# Editing a minibinder against mycobacterial SecD

The target is the putative protein export protein SecD from Mycobacterium.

Target sequence: MSATAIARLTSAILLGALSCGCHTTQHPAAPTPSSATTSTTPSVAPAPRIAPLPVRPVEKSQPTSPDKCPAVDPVAPAPPANVLVTCDLARTTRYTLGPETTRLELTRVDAPKPLTSDFYQVILTMDPASATAWAAFTAAHPHAHIAFVRDDLVLEAPMIENQVTSGQIALTTQTAQAAAQLAQLAGRPA

Starting binder sequence: DKEMYEKAKREVDKFLEKYPNDIEAIFEEAQKYNVLVLFGEMSEEEKAYYLGQKKMYRKLVEKLLQ

The two are predicted to dock like this:
Amino acid sequence: MSATAIARLTSAILLGALSCGCHTTQHPAAPTPSSATTSTTPSVAPAPRIAPLPVRPVEKSQPTSPDKCPAVDPVAPAPPANVLVTCDLARTTRYTLGPETTRLELTRVDAPKPLTSDFYQVILTMDPASATAWAAFTAAHPHAHIAFVRDDLVLEAPMIENQVTSGQIALTTQTAQAAAQLAQLAGRPA
Amino acid sequence: DKEMYEKAKREVDKFLEKYPNDIEAIFEEAQKYNVLVLFGEMSEEEKAYYLGQKKMYRKLVEKLLQ
Repeated sequence: MSATAIARLTSAILLGALSCGCHTTQHPAAPTPSSATTSTTPSVAPAPRIAPLPVRPVEKSQPTSPDKCPAVDPVAPAPPANVLVTCDLARTTRYTLGPETTRLELTRVDAPKPLTSDFYQVILTMDPASATAWAAFTAAHPHAHIAFVRDDLVLEAPMIENQVTSGQIALTTQTAQAAAQLAQLAGRPA
Repeated sequence: DKEMYEKAKREVDKFLEKYPNDIEAIFEEAQKYNVLVLFGEMSEEEKAYYLGQKKMYRKLVEKLLQ
């Protein structure tokens, strides 16, 4: 008896699939376990939803200067299926990016945290589905360079060295100002 | 950290002996130090050594672009 492959689509039917005999009296007297104060607090205003973060493969990168960066139109970003030629935030690297491979659903972007050597770390946290997909993606693409893009600008374009299974992405940049800009753009509300 | 800086500098100097003033080679090597850093997987010494090299290559690229 194989499971119905289609049942998931409109699985309303599973409610009526099993007949009768549902009167088995199982009386789990067992009440509540740790009924610690689960307060149904009126949920605090939900954290603002973060705009999904596009990811594009890096097909080419080259050093550049600001006057050689293409203009970007923040209100009309390039379509996901298009090649995108653009610069990073610092306008020191020009990228040729392939079509979007995915968009990450972020649940949090942390404030920048200082590291050694004048670098700052910005941690992006994904929802569970994105984390699972990202783990599979990074396992399948060792040494690939990928770009995190917002408003047609590259926030950072790291190389995948190892599979990422933590559900987090740690980006680094120099200066507190650049790190704050990166965190602000990565965490842009939807 | 002086020890990690000097160690990082020695590695950068080794690379430059092979590719002096080759902006494309230096840029490509610099890209290896722009990796997805795994959260919590590097010791503080490993981070300092790695970031030291990243900083030095970034400065070299900036200088050669002038």

Every structure and outcome here comes from computation, and none has been measured in the laboratory.

## Methionine in place of Tyr5

We begin in the binder's first helix, where methionine in place of Tyr5 is predicted to leave binding about the same. The tyrosine has no lasting contact with the target, and the methionine only grazes the target's Ser117. Small gains elsewhere make no clear difference, so the starting design remains the running best.

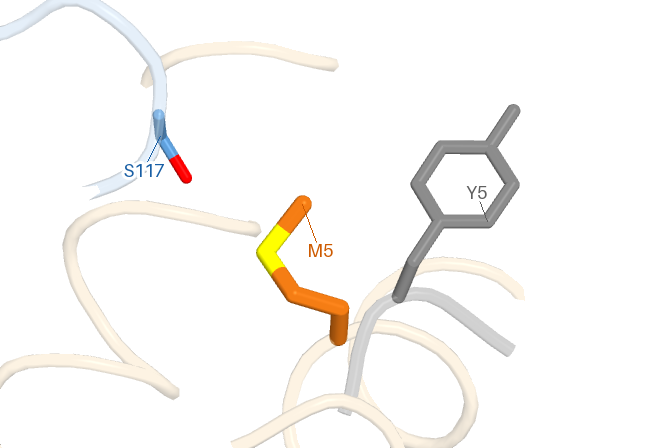
Methionine in place of Tyr5 near the target's Ser117, with the old side chain gray, the new one orange and target residues blue. These views use one predicted model apiece and draw its polar contacts as dashes; the text counts only contacts that most of the models share.

## Methionine in place of Glu29 and Arg58, glutamate in place of Gly40

This variant has methionine in place of both Glu29 and Arg58, and glutamate in place of Gly40. It is predicted to bind more tightly and becomes the running best.

The contacts don't tell us why. Position 29 in the second helix and position 40 in the following loop hold no steady contact before or after. In the third helix, Arg58 actually gives up a hydrogen bond to the target's Gln174. We carry all three edits forward without crediting any one.

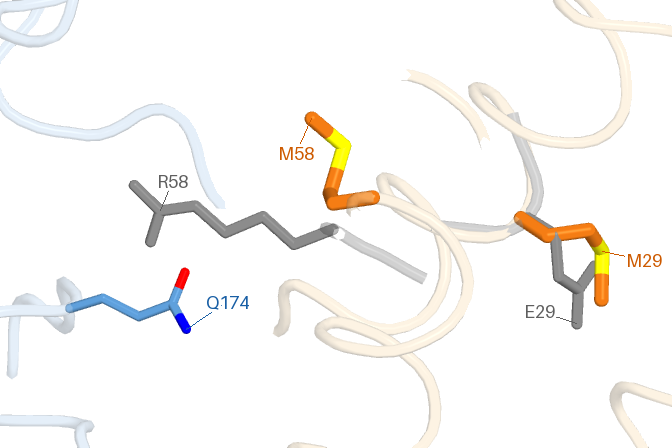
Methionine in place of Arg58 and Glu29, with the target's Gln174.

## Tyrosine in place of Asn34, glutamine in place of Glu40, asparagine in place of Lys55

Now take tyrosine in place of Asn34, glutamine in place of Glu40 and asparagine in place of Lys55. Together they are predicted to destabilize the complex severely, and we discard them.

In the running best, the binder's loop residue Asn34 bonds backbone to backbone with the target's Met159, while Lys55 in the third helix rests on the target's Phe119. The variant cannot be placed reliably on the target, so we have no new contacts to read and cannot single out a cause.

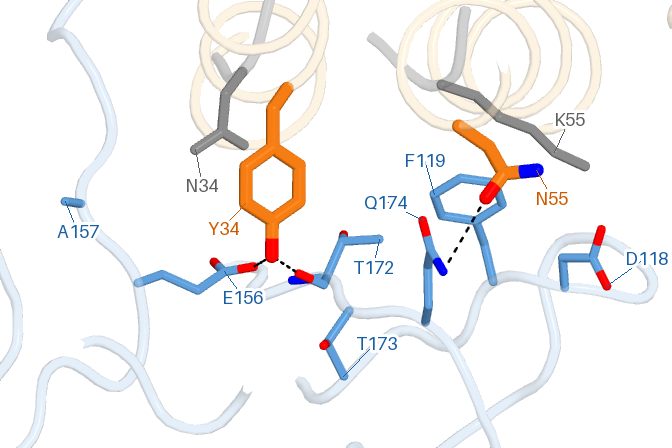
Tyrosine in place of Asn34 and asparagine in place of Lys55, with target residues including Phe119, Glu156 and Ala157.

## Tyrosine in place of Phe27, alanine in place of Lys55

With tyrosine in place of Phe27 and alanine in place of Lys55, we expect a weaker binder, so the running best stands.

Phe27, in the binder's second helix, lies against the target's Ser61, Gln62, Pro63 and Thr93. Tyrosine adds a hydrogen bond to Ser61 but loses touch with Gln62, and the binder's Ala55 still meets the target's Phe119. Perhaps the hydroxyl disturbs a snug fit, though either edit could be responsible.

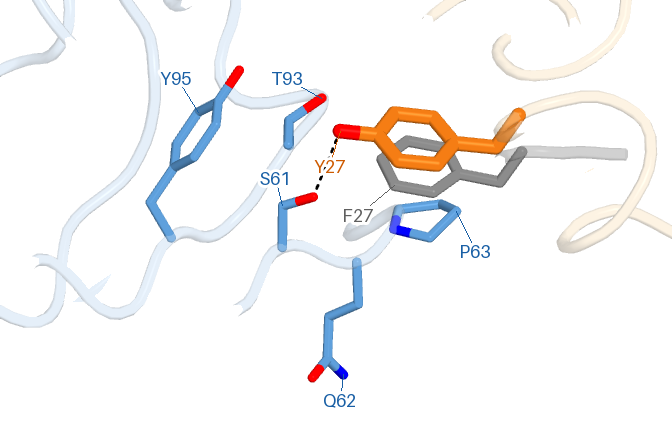
Tyrosine in place of Phe27, with the target's Ser61, Gln62, Pro63, Thr93 and Tyr95.

## Glutamate in place of Leu36, alanine in place of Leu38, phenylalanine in place of Tyr50

Glutamate in place of Leu36, alanine in place of Leu38 and phenylalanine in place of Tyr50 are together predicted to weaken binding. None is kept.

The binder's loop residue Leu36 nestles among the target's Pro158, Ile160 and Val164. Glutamate keeps the backbone bond to Met159 but lets go of Ile160 and Val164, and the binder shifts. The other two positions had little or no contact to lose. A charge in a hydrophobic site is my likeliest suspect, although this variant doesn't isolate it.

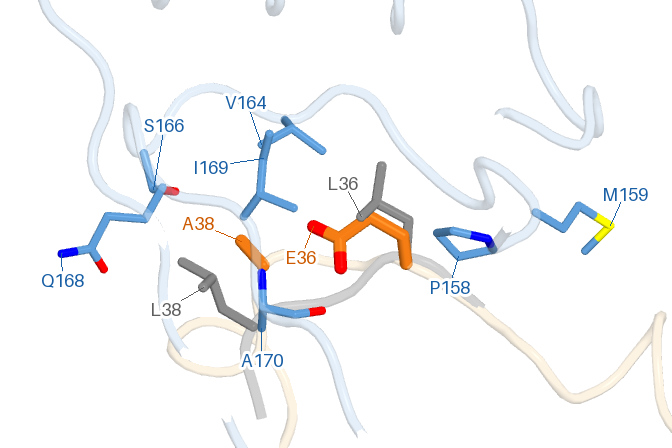
Glutamate in place of Leu36 and alanine in place of Leu38, with target residues including Pro158, Met159 and Val164.

## Isoleucine in place of Ala48

In the third helix, isoleucine in place of Ala48 is predicted to strengthen binding. The alanine makes no steady contact, whereas isoleucine reaches the target's Thr116, and the binder's Leu51 now meets the target's Thr172. The larger, branched side chain probably fills spare room between the proteins. This is our new running best.

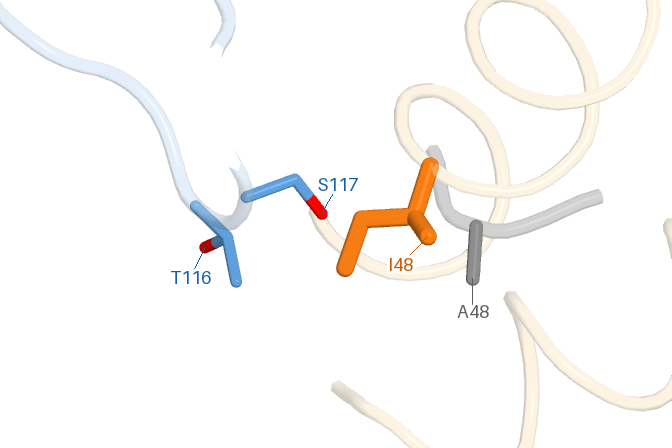
Isoleucine in place of Ala48, with the target's Thr116 and Ser117.

## Glutamate in place of Val35

Back in the loop, glutamate in place of Val35 is predicted to bind far more weakly, and we keep the valine.

Valine only brushes the target's Pro158, Met159 and Glu161. Glutamate leans on Met159 but brings its negative charge close to Glu161. The binder moves, and its Leu36 loses both the backbone bond to Met159 and its packing against the target's Phe148 and Pro158. Repulsion plausibly dislodges the loop, so even a lightly touching position can matter.

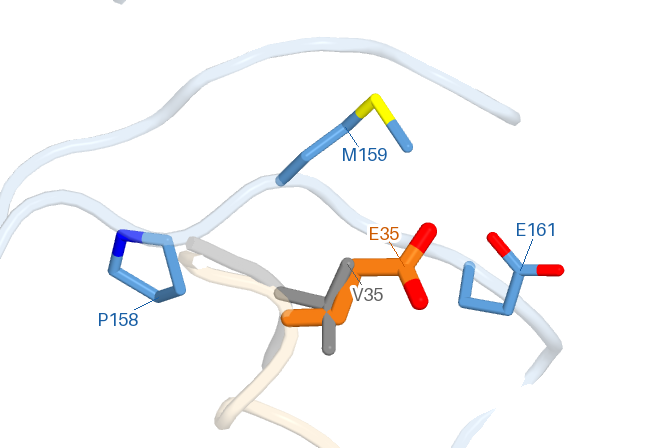
Glutamate in place of Val35, with the target's Pro158, Met159 and Glu161.

## Glutamate in place of Gln31, tyrosine in place of Phe39

Next come glutamate in place of Gln31 and tyrosine in place of Phe39. Predicted binding hardly changes, and neither is adopted.

Either residue at position 31, in the second helix, skims the target's Ser61 and His145. In the loop, tyrosine preserves the ring's packing against the target's Gln121 and Ile123 and adds a hydrogen bond to Lys113. The binder settles differently, with its Val37 bonding to the backbone of the target's Ala170, yet these additions bring no net gain.

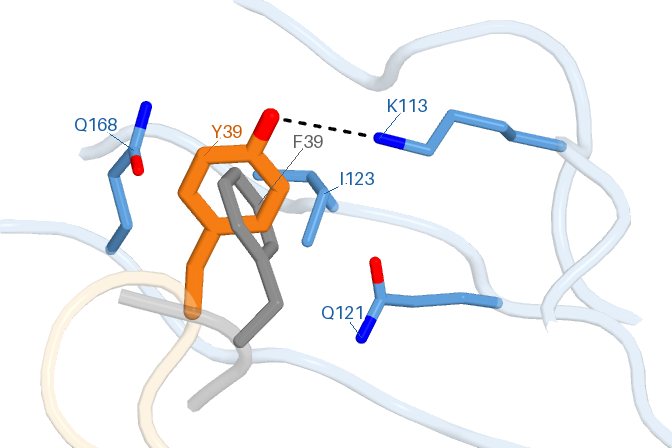
Tyrosine in place of Phe39, with the old binder laid onto the new pose and the target's Lys113, Gln121, Ile123 and Gln168.

## Phenylalanine in place of Glu44, leucine in place of Lys55, alanine in place of Glu62

Along the third helix, we try phenylalanine in place of Glu44, leucine in place of Lys55 and alanine in place of Glu62. The variant is expected to bind about as well as the running best, which stays.

Phe44 only just reaches the target's Leu115 and Thr116. Leu55 forfeits the salt bridge to the target's Asp118 but still lies against Phe119 and Gln174, and Ala62 drops a contact with the target's Thr92. These losses may be minor, or offset by new packing from the binder's Tyr5 and Val35.

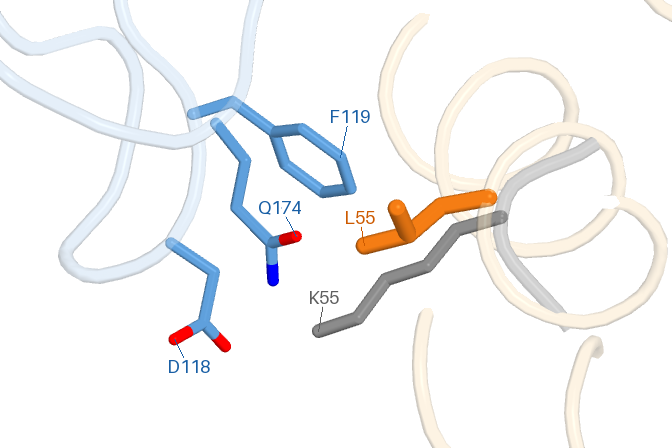
Leucine in place of Lys55, with the target's Asp118, Phe119 and Gln174.

## Valine in place of Lys32, methionine in place of Leu36

Pairing valine in place of Lys32 with methionine in place of Leu36 is predicted to destabilize the complex, so we set both aside.

Valine loses the lysine's faint touch on the target's Met159. Methionine keeps the backbone bond and reaches the target's Trp134, Ile146 and Ile160, but it leaves Val164 and the binder shifts. This site may care about leucine's shape as well as its hydrophobicity, though we can't separate the two edits.

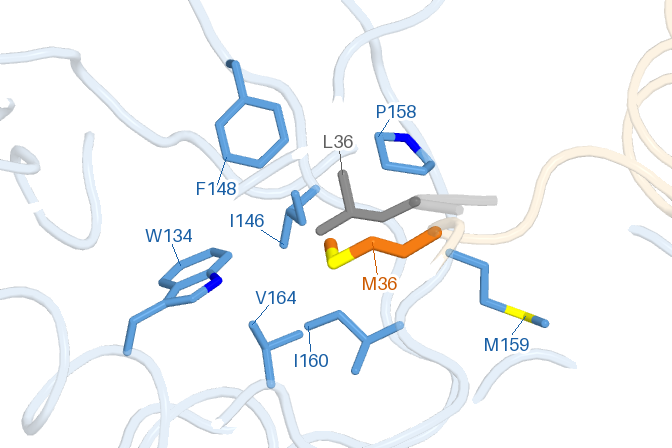
Methionine in place of Leu36, with the old binder laid onto the new pose and target residues including Trp134, Phe148 and Val164.

## Phenylalanine in place of Tyr5

Phenylalanine in place of Tyr5 has no appreciable predicted effect on binding. By now the tyrosine grazes the target's Ser117, and without its hydroxyl the ring holds no steady contact. That touch seems to be worth little, and the running best is unchanged.

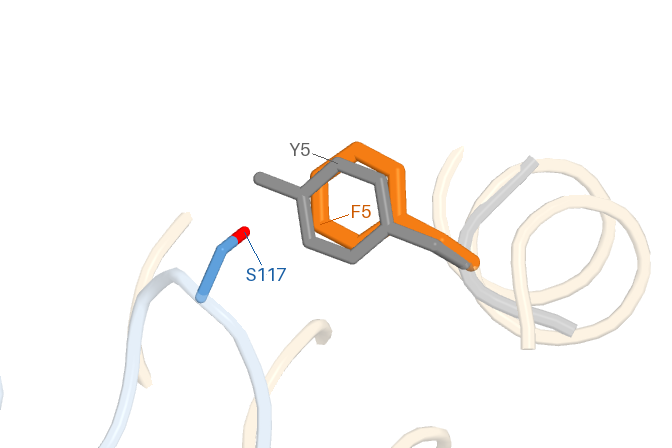
Phenylalanine in place of Tyr5, with the target's Ser117.

## Lysine in place of Asn34

What about lysine in place of Asn34? It is predicted to weaken binding greatly, so asparagine stays.

The backbone bond to the target's Met159 survives. But asparagine's hydrogen bond to the backbone of the target's Ala157 gives way to one with Tyr95, and the binder's Lys54 loses its salt bridge to the target's Glu156. I infer that this spot suits a short, neutral amide, which also fits the earlier variant carrying tyrosine here.

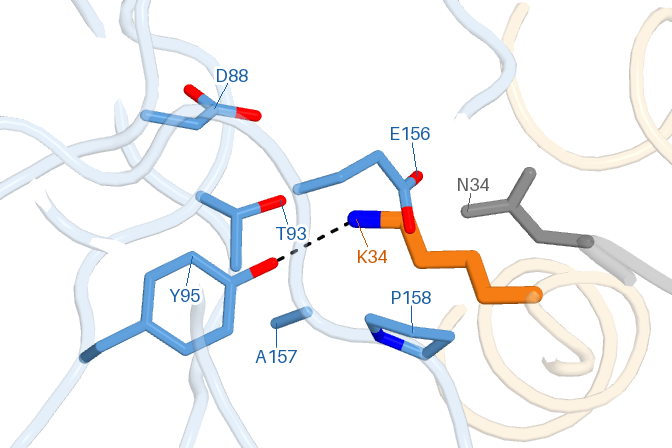
Lysine in place of Asn34, with the old binder laid onto the new pose and target residues including Tyr95, Glu156 and Ala157.

## Methionine in place of Leu65

Near the end of the third helix, methionine in place of Leu65 gives what is expected to be a stronger binder, and it becomes the running best.

Both side chains rest on the target's Pro63 and Thr64, so flexible methionine may simply fit that surface better. Farther away, the binder's Val37 and Lys47 pick up the target's Ala170 and Leu115, respectively, which could also contribute.

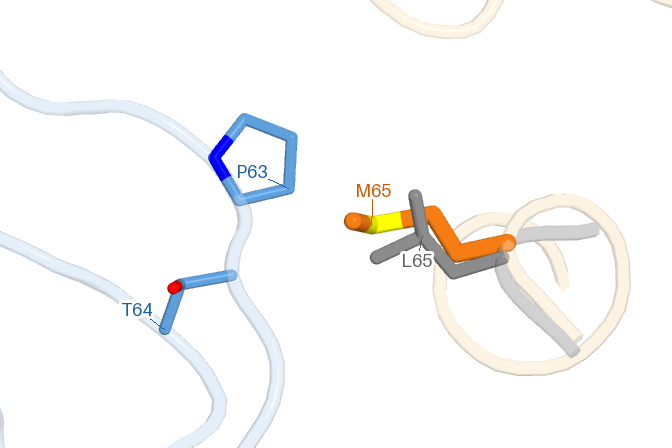
Methionine in place of Leu65, with the target's Pro63 and Thr64.

## Proline in place of Lys55, arginine in place of Met65

A variant with proline in place of Lys55 and arginine in place of Met65 is predicted to bind more weakly, and we leave it behind.

Proline still touches the target's Phe119 and Gln174 but loses the salt bridge to Asp118, and it tends to strain a helix. Arginine keeps the packing on the target's Pro63 and Thr64 while bringing positive charge near Lys68. Either could outweigh the polar contacts gained elsewhere.

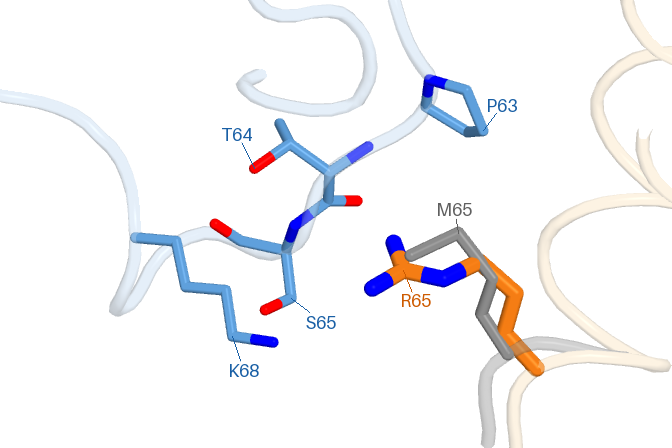
Arginine in place of Met65, with the target's Pro63, Thr64, Ser65 and Lys68.

## Isoleucine in place of Phe27

On its own, isoleucine in place of Phe27 is predicted to destabilize the complex drastically. Where the ring covered the target's Ser61, Gln62, Pro63 and Thr93, we now have no trustworthy binding arrangement at all. Hydrophobicity alone seems insufficient, and the broad, flat ring probably matters. We keep phenylalanine.

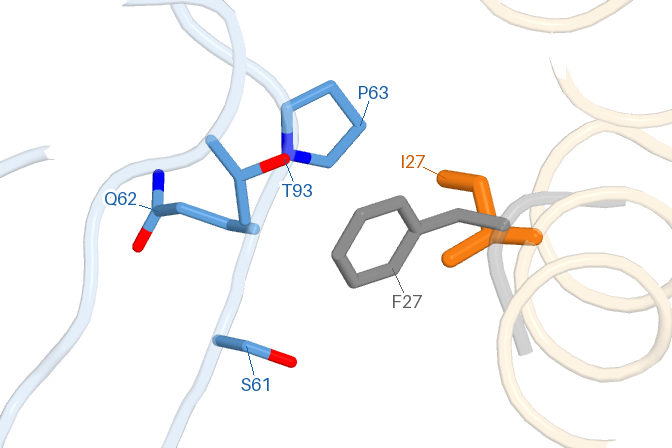
Isoleucine in place of Phe27, with the target's Ser61, Gln62, Pro63 and Thr93.

## Methionine in place of Tyr5, alanine in place of Leu60

We return to methionine in place of Tyr5, now with alanine in place of Leu60. The pair is predicted to stabilize the complex and becomes the running best.

This time Met5 lies against the target's Phe119, a good partner for its sulfur-containing side chain. Position 60, in the third helix, has no steady contact either way. Remember that Met5 alone made no predicted difference in the starting design, so the gain may depend on Ala60 or on the edits adopted since.

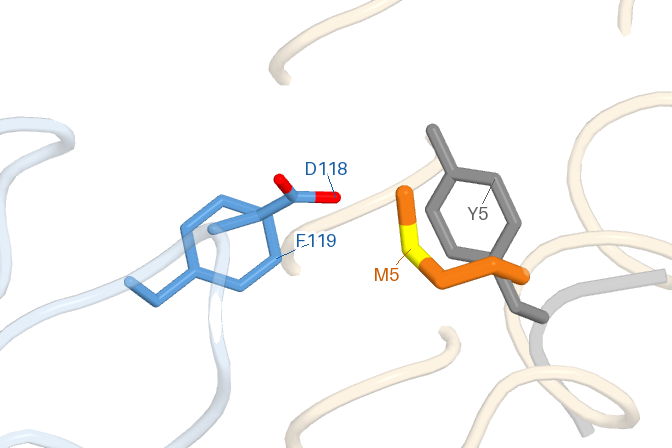
Methionine in place of Tyr5, with the target's Asp118 and Phe119.

## Histidine in place of Phe27, serine in place of Glu44, phenylalanine in place of Met65

Here we have histidine in place of Phe27, serine in place of Glu44 and phenylalanine in place of Met65. The combination is expected to be a weaker binder and is not retained.

His27 keeps the ring's partners and adds a hydrogen bond to the target's Thr93. Phe65 still meets the target's Pro63 and Thr64, while Ser44 loses only a glancing contact with its Leu115. These contacts don't explain the decline, though a more polar ring at position 27 could contribute.

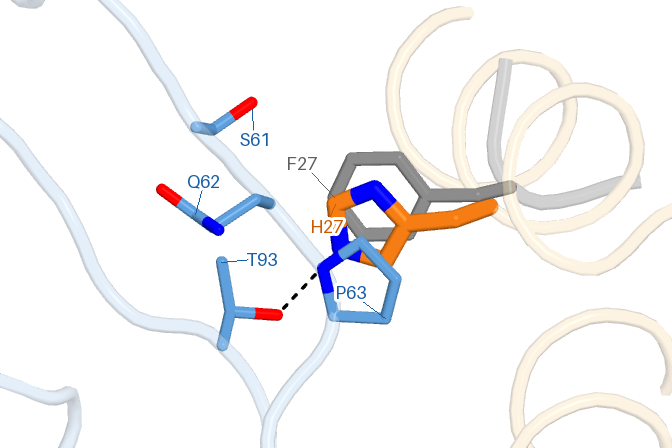
Histidine in place of Phe27, with the target's Ser61, Gln62, Pro63 and Thr93.

## Serine in place of Gly52

Serine in place of Gly52, in the third helix, leaves predicted binding essentially level. Both residues make only marginal contact with the target's Phe119, and the binder's Met5 trades Phe119 for the target's Asp118. There seems to be room for a small side chain, but no reward, so glycine stays.

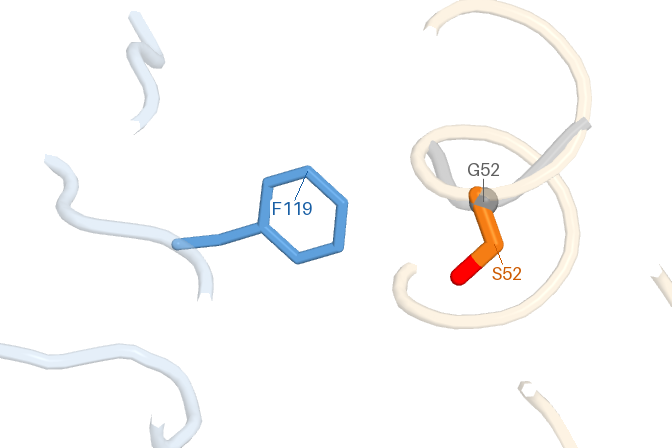
Serine in place of Gly52, with the target's Phe119.

## The final design and what the target wants

The best design overall carries Met5, Met29, Glu40, Ile48, Met58, Ala60 and Met65. It is predicted to bind far more tightly than the starting design, with a confidently modelled interface.

Final binder sequence: DKEMMEKAKREVDKFLEKYPNDIEAIFEMAQKYNVLVLFEEMSEEEKIYYLGQKKMYMKAVEKLMQ

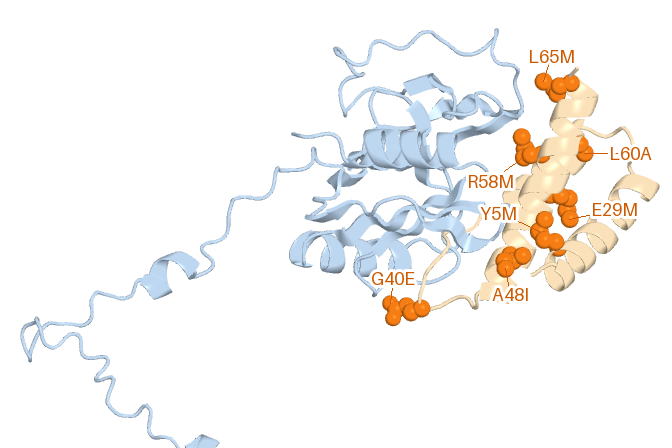
The whole final complex, with the target pale blue, the binder pale orange and side chains that differ from the start as orange spheres.

So what do the predictions favor? They favor phenylalanine at binder position 27, spread over the target's Ser61 to Pro63 and Thr93, with methionine at 65 against Pro63 and Thr64. They favor a binder loop that bonds to the backbone of the target's Met159, with asparagine at 34 reaching Ala157 and leucine at 36 among Phe148, Pro158, Ile160 and Val164.

Around the target's Thr116 and Phe119, they favor hydrophobic packing from the binder's Ile48 and Leu51, and perhaps Met5. The binder's Lys54 and Lys55 pair with the target's Glu156 and Asp118, although the second bridge appears dispensable.

The predictions argue against isoleucine at binder position 27, lysine at 34 and negative charge at 35, beside the target's Glu161. Less certainly, because those edits came in groups, they discourage polar rings at 27, replacing Leu36, proline at 55 and positive charge at 65. And they favor preserving this fit over adding hydrogen bonds, since no variant with a new one from an edited side chain improved predicted binding.